Q: A methionine sits in a loop of the target, directly after another that ends a strand. The target is an archaeal TfoX N-terminal domain-containing protein, and the binder is a 91-residue minibinder.

Target sequence: MPSGANSLEKVRSVLPEITARKMMGEYLLYMDGILFGGIYDDRLLLKITKASSTMLKEYDSALPYDGGGEMILFSEPYDEELLKKVVMAMVPELRK

Starting binder: DEELEEYLESVETMIEYFELEAENGIKGDYEIAAFGLRILKSMAASDKFSEAQKKEIRSLIKAYKVAYKNGDFAAMAEIFKKVRKIVRAAQ

Structure prediction before any mutation:
Amino acid sequence: MPSGANSLEKVRSVLPEITARKMMGEYLLYMDGILFGGIYDDRLLLKITKASSTMLKEYDSALPYDGGGEMILFSEPYDEELLKKVVMAMVPELRK
Amino acid sequence: DEELEEYLESVETMIEYFELEAENGIKGDYEIAAFGLRILKSMAASDKFSEAQKKEIRSLIKAYKVAYKNGDFAAMAEIFKKVRKIVRAAQ
Repeated sequence: MPSGANSLEKVRSVLPEITARKMMGEYLLYMDGILFGGIYDDRLLLKITKASSTMLKEYDSALPYDGGGEMILFSEPYDEELLKKVVMAMVPELRK
Repeated sequence: DEELEEYLESVETMIEYFELEAENGIKGDYEIAAFGLRILKSMAASDKFSEAQKKEIRSLIKAYKVAYKNGDFAAMAEIFKKVRKIVRAAQ
């Protein structure tokens, strides 16, 4: 299902520095030009990295769509400080 | 046309992704490549394209699956550039 602009606004309220690219009704999310996750069916999904898997052990996994790779579901209500910390830790890992 | 504009935006995103970000060796980017297949299948089913255009899209889907299996991101980018021409021609 497509994702709404309200879902993107919620994420931007916590991470105002991100950019987003719309793709077939979903959103790809970038921090400092680095793709770290997306909004799929109004769900914030984060790539699995050493940082995200370590910091988000209590979070469930989910598929962005049938046939996609597993991601971490950062469920609402957002723990805003945790979200900021995990995304900032992920960026250097994904940049290389 | 809103549907064609949405396809063009998605296709441009995929080209940029494959050319720039995939060359940096980012693990797990295969999810975005799999999403690219969903875009192509949606186009092949859309009434915005002629039957000749849909036939070409289906041929490109076959090539895309091969490139995907081989991890050939440059080939996937080239396929989406051909798709971009089809979308632009339909506008």

What is known of how they meet?

A: Every structure and binding outcome here is computed, with nothing measured. The starting binder has no reliable placement on the target. Each candidate adds binder substitutions to the working design, the best so far, and is compared with it.

Q: What does E9A/N24D do in the first helix?

A: Predicted affinity falls. The pair removes one negative charge and adds another, but neither version docks convincingly, so contacts cannot explain the drop.

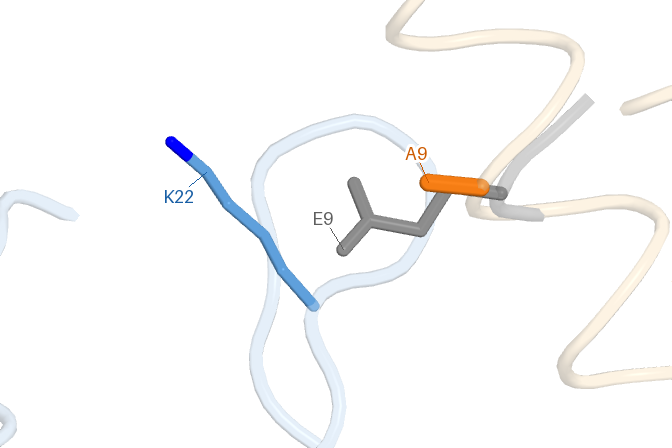
E9A near target Lys22, with the old side chain gray, the new one orange and target residues blue. Each close-up shows one of several predicted models, with close polar atoms joined by dashes; the text goes by what most predictions agree on, which may be fewer bonds.

Q: And F35Y, in the second helix?

A: Predicted binding is essentially unchanged. The added hydroxyl leaves the binder's placement uncertain, and the starting design stays.

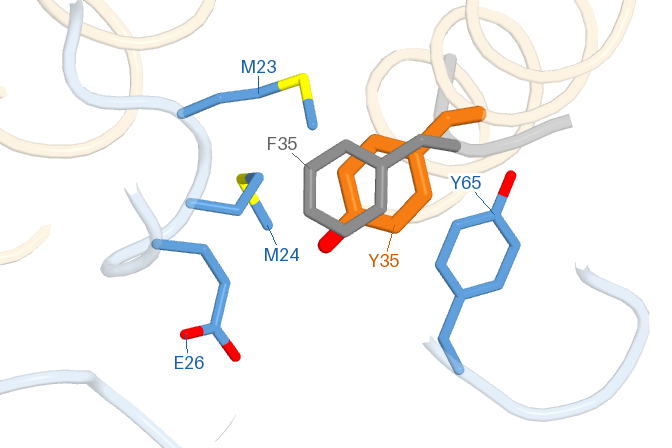
F35Y with target Met23, Met24, Glu26 and Tyr65.

Q: What about E31D, in the same helix?

A: It is expected to enhance affinity, and it becomes the working design. A defined complex appears, with Asp31 forming a backbone hydrogen bond to target Tyr65, resting against Gly68 and Gly69, and hydrogen bonding to the Gly69 backbone. The shorter acid may fit better beside this glycine-rich loop.

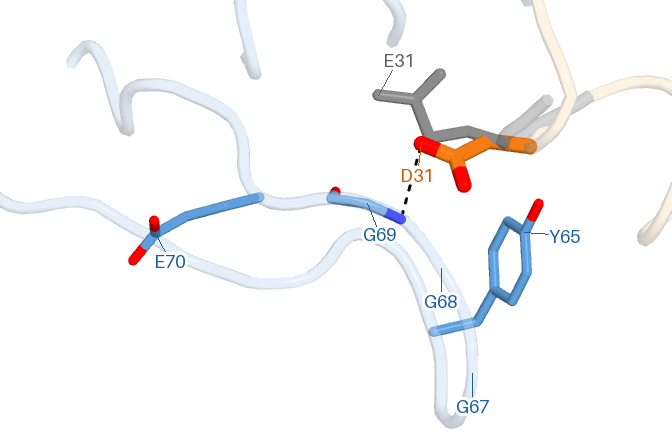
E31D with target Tyr65 and Gly67 through Glu70.

Q: How does S10Y/D29E fare?

A: It is predicted to bind worse, and the docking becomes uncertain. Binder Ser10 had touched target Met24 and hydrogen bonded to its backbone, while loop residue Asp29 had a salt bridge with target Lys47. A bulky ring or a longer acid could disturb these close fits.

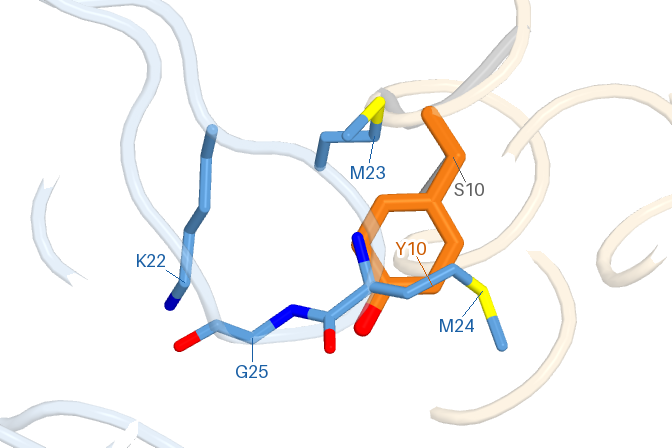
S10Y, laid onto the earlier design's pose, with target Lys22 through Gly25.

Q: What follows from R38Y, in the second helix?

A: Predicted binding is reduced. Binder Arg38 lay against target Tyr65, and with tyrosine no dependable pose remains. Either side chain can pack against a ring, so the cause is unclear.

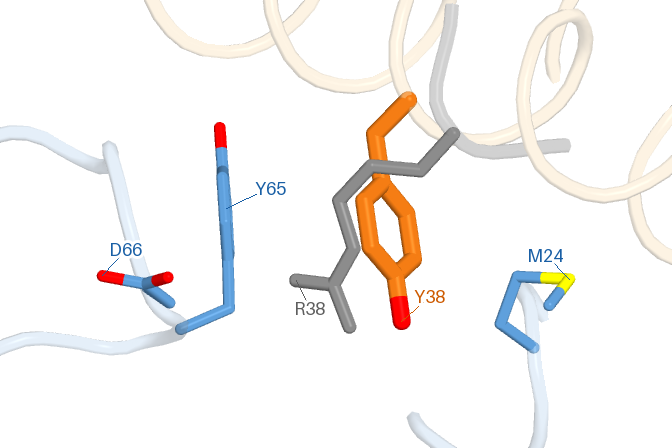
R38Y with target Met24, Tyr65 and Asp66.

Q: And E21I/F35E?

A: The pair is expected to reduce affinity. Binder Glu21 had no stable contact, but Phe35 nestled against target Met23, Met24 and Tyr65. Placing a charge among those largely nonpolar side chains is the likelier reason the complex loses definition.

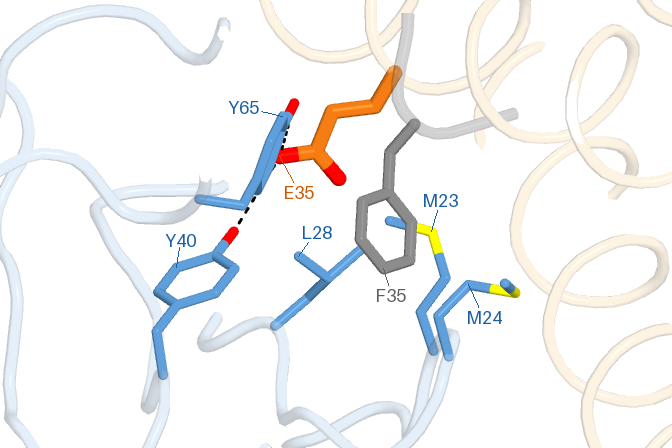
F35E with target Met23, Met24, Leu28, Tyr40 and Tyr65.

Q: What happens with I26L/I32L?

A: Predicted affinity holds about level, so neither is kept. Binder loop position 26 loses its contact with target Lys96, while position 32 keeps target Leu28 and trades Leu35 for Met23.

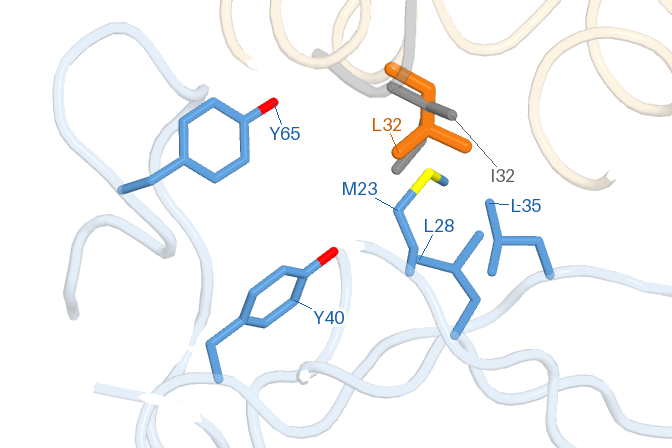
I32L with target Met23, Leu28, Leu35, Tyr40 and Tyr65.

Q: What about I26V/A34R/R88K?

A: Predicted affinity rises, and all three are carried forward. Binder Val26 still touches target Lys96, and position 88 stays out of contact. Where Ala34 reached nothing, Arg34 lies along target Tyr65 and Gly67 and hydrogen bonds to the Gly67 backbone. That extra reach plausibly helps, though its share is not isolated.

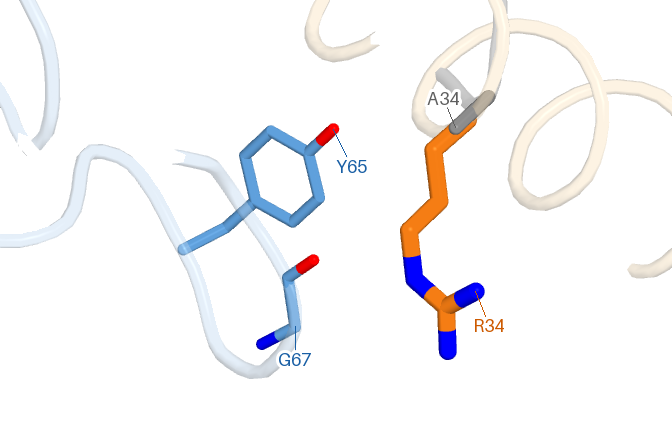
A34R with target Tyr65 and Gly67.

Q: How does V26L/F35V compare?

A: It is predicted to bind far worse, with no trustworthy placement. Binder Val26 had touched target Lys96, and Phe35 had covered Met23, Met24 and Tyr65, with a backbone hydrogen bond to Tyr65. One side chain grows and the other shrinks, and this candidate cannot separate their effects.

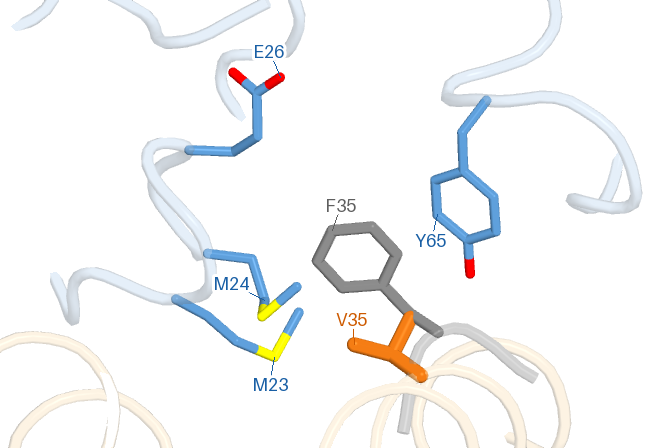
F35V with target Met23, Met24, Glu26 and Tyr65.

Q: And R34F/I39F, both in the second helix?

A: Predicted affinity falls sharply, and the pose dissolves. Phenylalanine cannot supply the side-chain hydrogen bonding that arginine offers target Gly67, and a ring at binder position 39 may crowd target Met24, which Ile39 had touched.

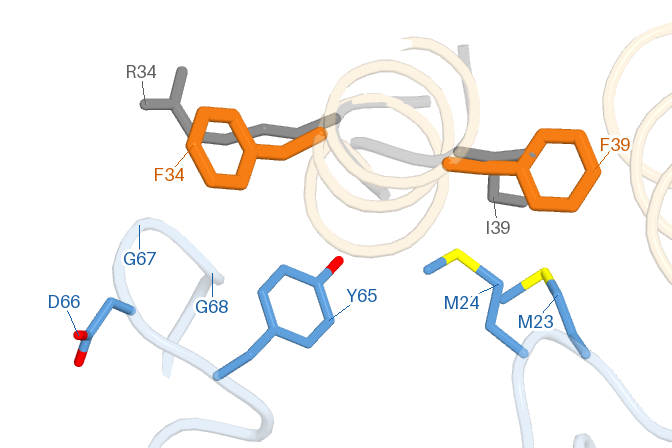
R34F/I39F with target Met23, Met24 and Tyr65 through Gly68.

Q: What does Y17T/I39V do?

A: Predicted binding is improved, and both join the working design. Binder position 17 exchanges packing against target Leu35 for a hydrogen bond to Tyr30, while Val39 keeps touching Met24. The smaller residues may let the first helix settle closer: binder Thr13 meets target Met23, Leu20 meets Tyr30, and Asn24 hydrogen bonds to the Gly33 backbone. In exchange, binder Asp31 and Arg34 give up some contact with the target loop around Gly67.

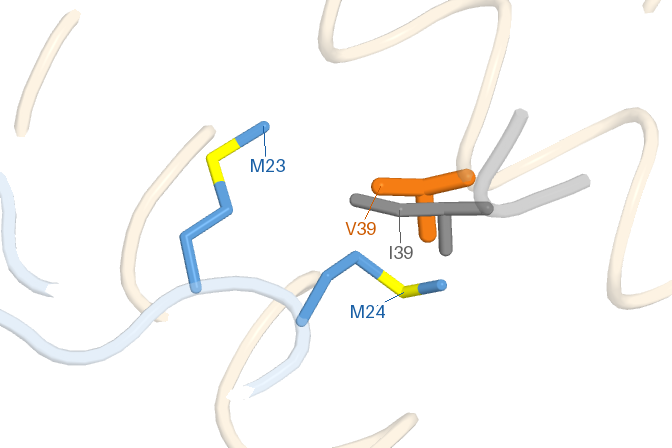
I39V with target Met23 and Met24.

Q: What about E6M/R38Y?

A: This candidate is predicted to bind better and is carried forward. In the first helix, Met6 reaches target Met24, whereas Glu6 had no lasting contact. Binder Tyr38 gives up arginine's hydrogen bond to the target Asp66 backbone but touches Met24 as well as Tyr65. Since R38Y alone lowered predicted affinity earlier, either Met6 supplies the gain or tyrosine suits the changed surroundings.

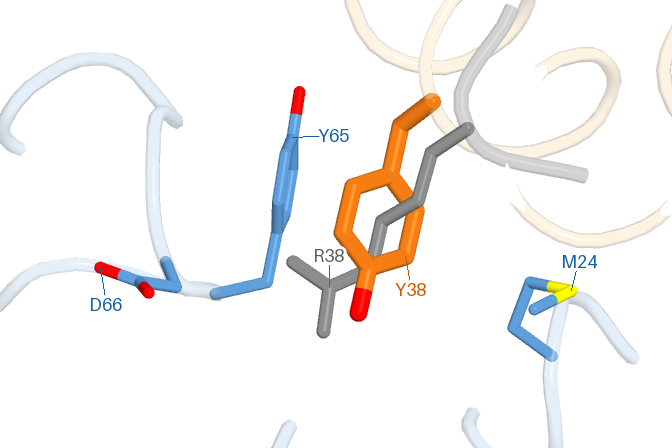
R38Y with target Met24, Tyr65 and Asp66.

Q: And M14Y, in the first helix?

A: Predicted affinity falls. Tyr14 touches target Met23 as the methionine did, but binder Thr13 loses Met23, and Phe35 loses target Tyr40 and its backbone hydrogen bond to Tyr65. The rigid ring may displace its neighbours, outweighing new hydrogen bonds from binder Asp31 and Arg34.

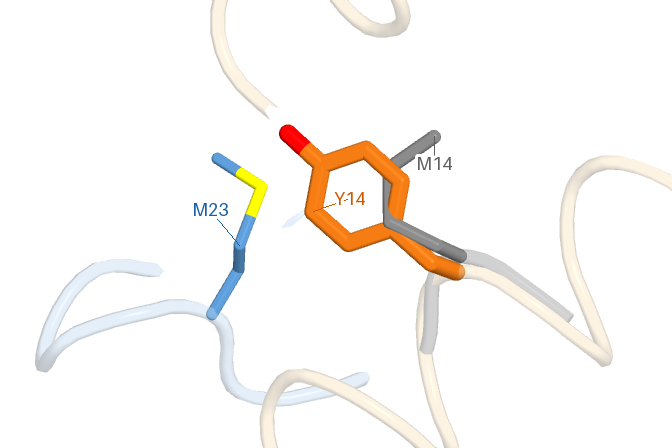
M14Y with target Met23.

Q: What comes of E2P, at the start of that helix?

A: It is expected to enhance affinity and is kept. Neither residue contacts the target, so the effect is presumably indirect; proline is often comfortable in a helix's first turn. Elsewhere, binder Arg34 gains target Gly68 and Phe35 gains Leu28, while Val26 slips off Arg95.

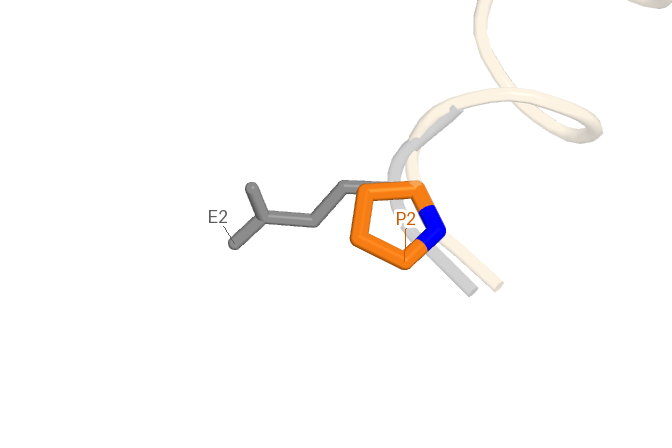
E2P, with no target residue close enough to draw.

Q: How does Y7F/S10G/L20N fare?

A: Predicted binding is greatly reduced. Binder Phe7 preserves the contact with target Met24, but Gly10 loses serine's packing and hydrogen bond there and only grazes Met23. Binder Asn20 drops leucine's contacts with target Tyr30 and Gly33, and the hydrogen bonds from binder Thr17 and Asn24 vanish too. The first helix appears loosened at both ends.

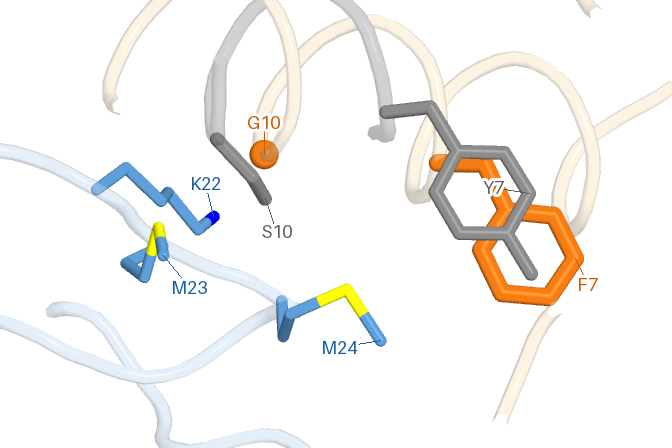
S10G/Y7F with target Lys22, Met23 and Met24.

Q: And E21K/N24E/G25M, where that helix runs into the loop?

A: It is predicted to bind worse. None of the new residues holds a contact. Binder Glu21 and Gly25 had only brushed the target, but Asn24 had touched target Ile34 and hydrogen bonded to the Gly33 backbone. Glutamate lacks asparagine's side-chain donor, which may explain the loss. Binder Thr17 and Leu20 also let go of target Tyr30.

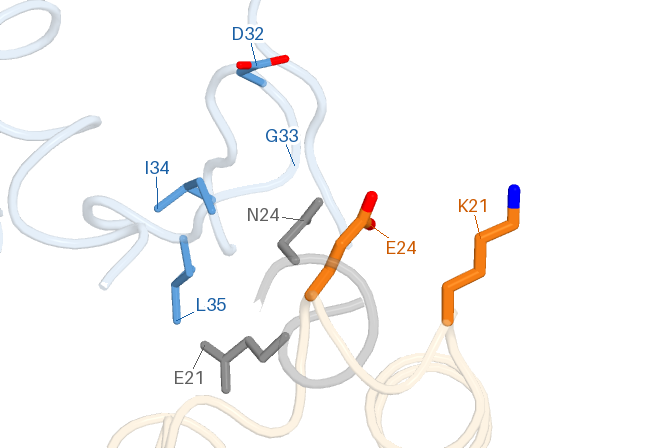
N24E/E21K with target Asp32 through Leu35.

Q: What does V26L do alone?

A: Predicted affinity drops steeply. Binder Val26 only skimmed target Ile34, Leu94 and Arg95. Leucine presses against Ile34, while binder Asn24 loses Ile34 and Gly33, and Leu20 loses Tyr30. Leucine was tolerated in place of isoleucine alongside I32L, so the crowding this suggests may depend on its surroundings.

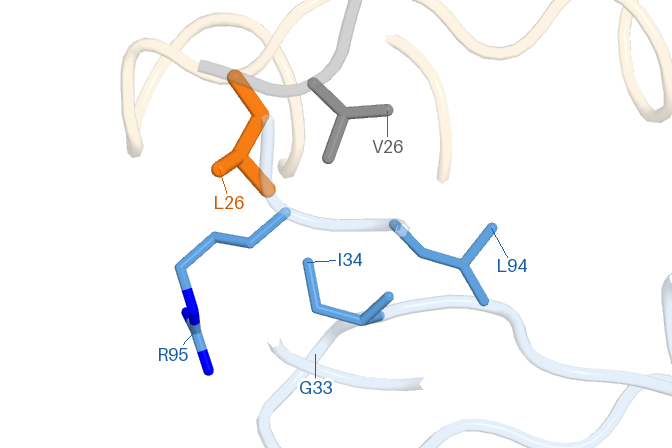
V26L with target Gly33, Ile34, Leu94 and Arg95.

Q: And L20N alone?

A: It is expected to reduce affinity. Contact with target Tyr30 and Gly33 disappears, along with the hydrogen bonds from binder Thr17 and Asn24, suggesting that leucine's nonpolar packing supports those polar neighbours. The decline is milder than with Y7F/S10G/L20N, so Y7F, S10G or both probably added harm there.

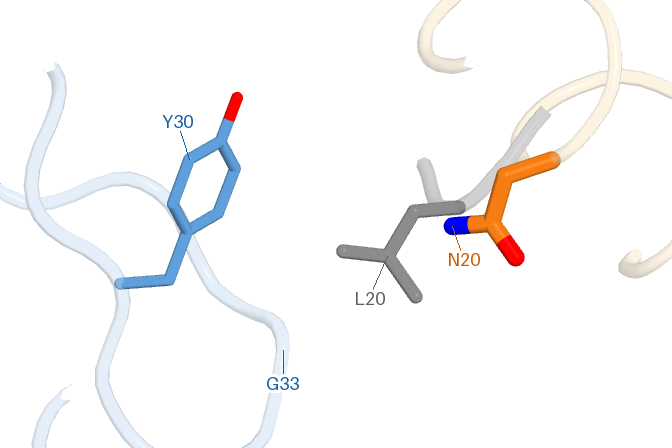
L20N with target Tyr30 and Gly33.

Q: What about M14V/F35V?

A: Predicted affinity rises, and the pair is adopted. Binder Val14 no longer reaches target Met23. Val35 gives up Met24, Leu28 and Tyr40 but keeps Met23, Tyr65 and the backbone hydrogen bond. Binder Ser10 gains packing with target Met23, Thr17 with Tyr30 and Val26 with Arg95, though Thr13 loses Met23. Less bulk may let the helices seat better, and the earlier drop with V26L/F35V may owe much to Leu26.

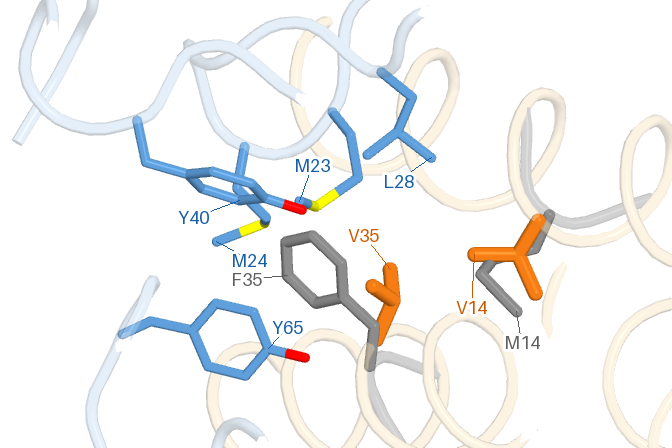
F35V/M14V with target Met23, Met24, Leu28, Tyr40 and Tyr65.

Q: Which design is best overall?

A: That last candidate, which is predicted to bind far better than the start and has a confidently modelled interface. It carries E2P/E6M/M14V/Y17T/I26V/E31D/A34R/F35V/R38Y/I39V/R88K.

Final binder: DPELEMYLESVETVIETFELEAENGVKGDYDIARVGLYVLKSMAASDKFSEAQKKEIRSLIKAYKVAYKNGDFAAMAEIFKKVRKIVKAAQ

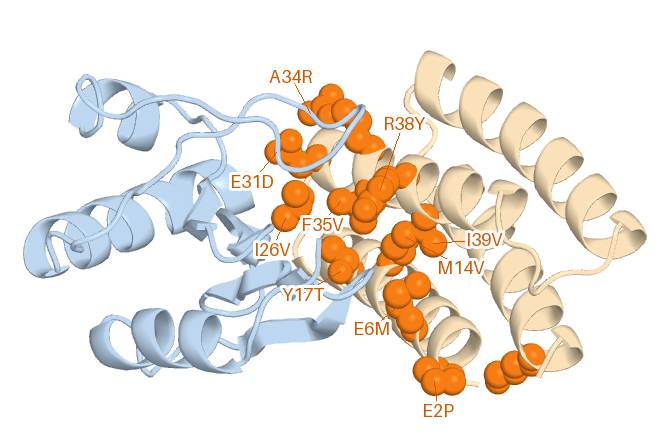
The final complex, with the target pale blue, the binder pale orange and side chains that differ from the start as orange spheres.

Q: What does this target want from a binder?

A: The predictions favor a largely nonpolar cradle for target Met23, Met24 and Tyr65, made from binder Met6, Tyr7, Val35, Tyr38 and Val39, with a small Ser10 hydrogen bonding to the Met24 backbone. The merits of Val35 and Tyr38 appear to depend on accompanying substitutions.

Along the first helix, they favor Thr17 and a hydrophobic Leu20 at target Tyr30, and a hydrogen bond donor, Asn24, at Gly33. Binder Thr13 hydrogen bonds to the target Lys22 backbone, and Ile32 rests on target Leu35. Charged residues complete the modelled interface: binder Glu16 pairs with target Arg21, Asp29 and Asp31 pair with Lys47, and Arg34 lies over Gly68 and Gly69.

The predictions argue against tyrosine at binder position 14, asparagine at 20 and leucine in place of Val26. With less certainty, because they came with other substitutions, they also disfavor tyrosine or glycine at 10, glutamate at 24 or 35, and phenylalanine at 34 or 39.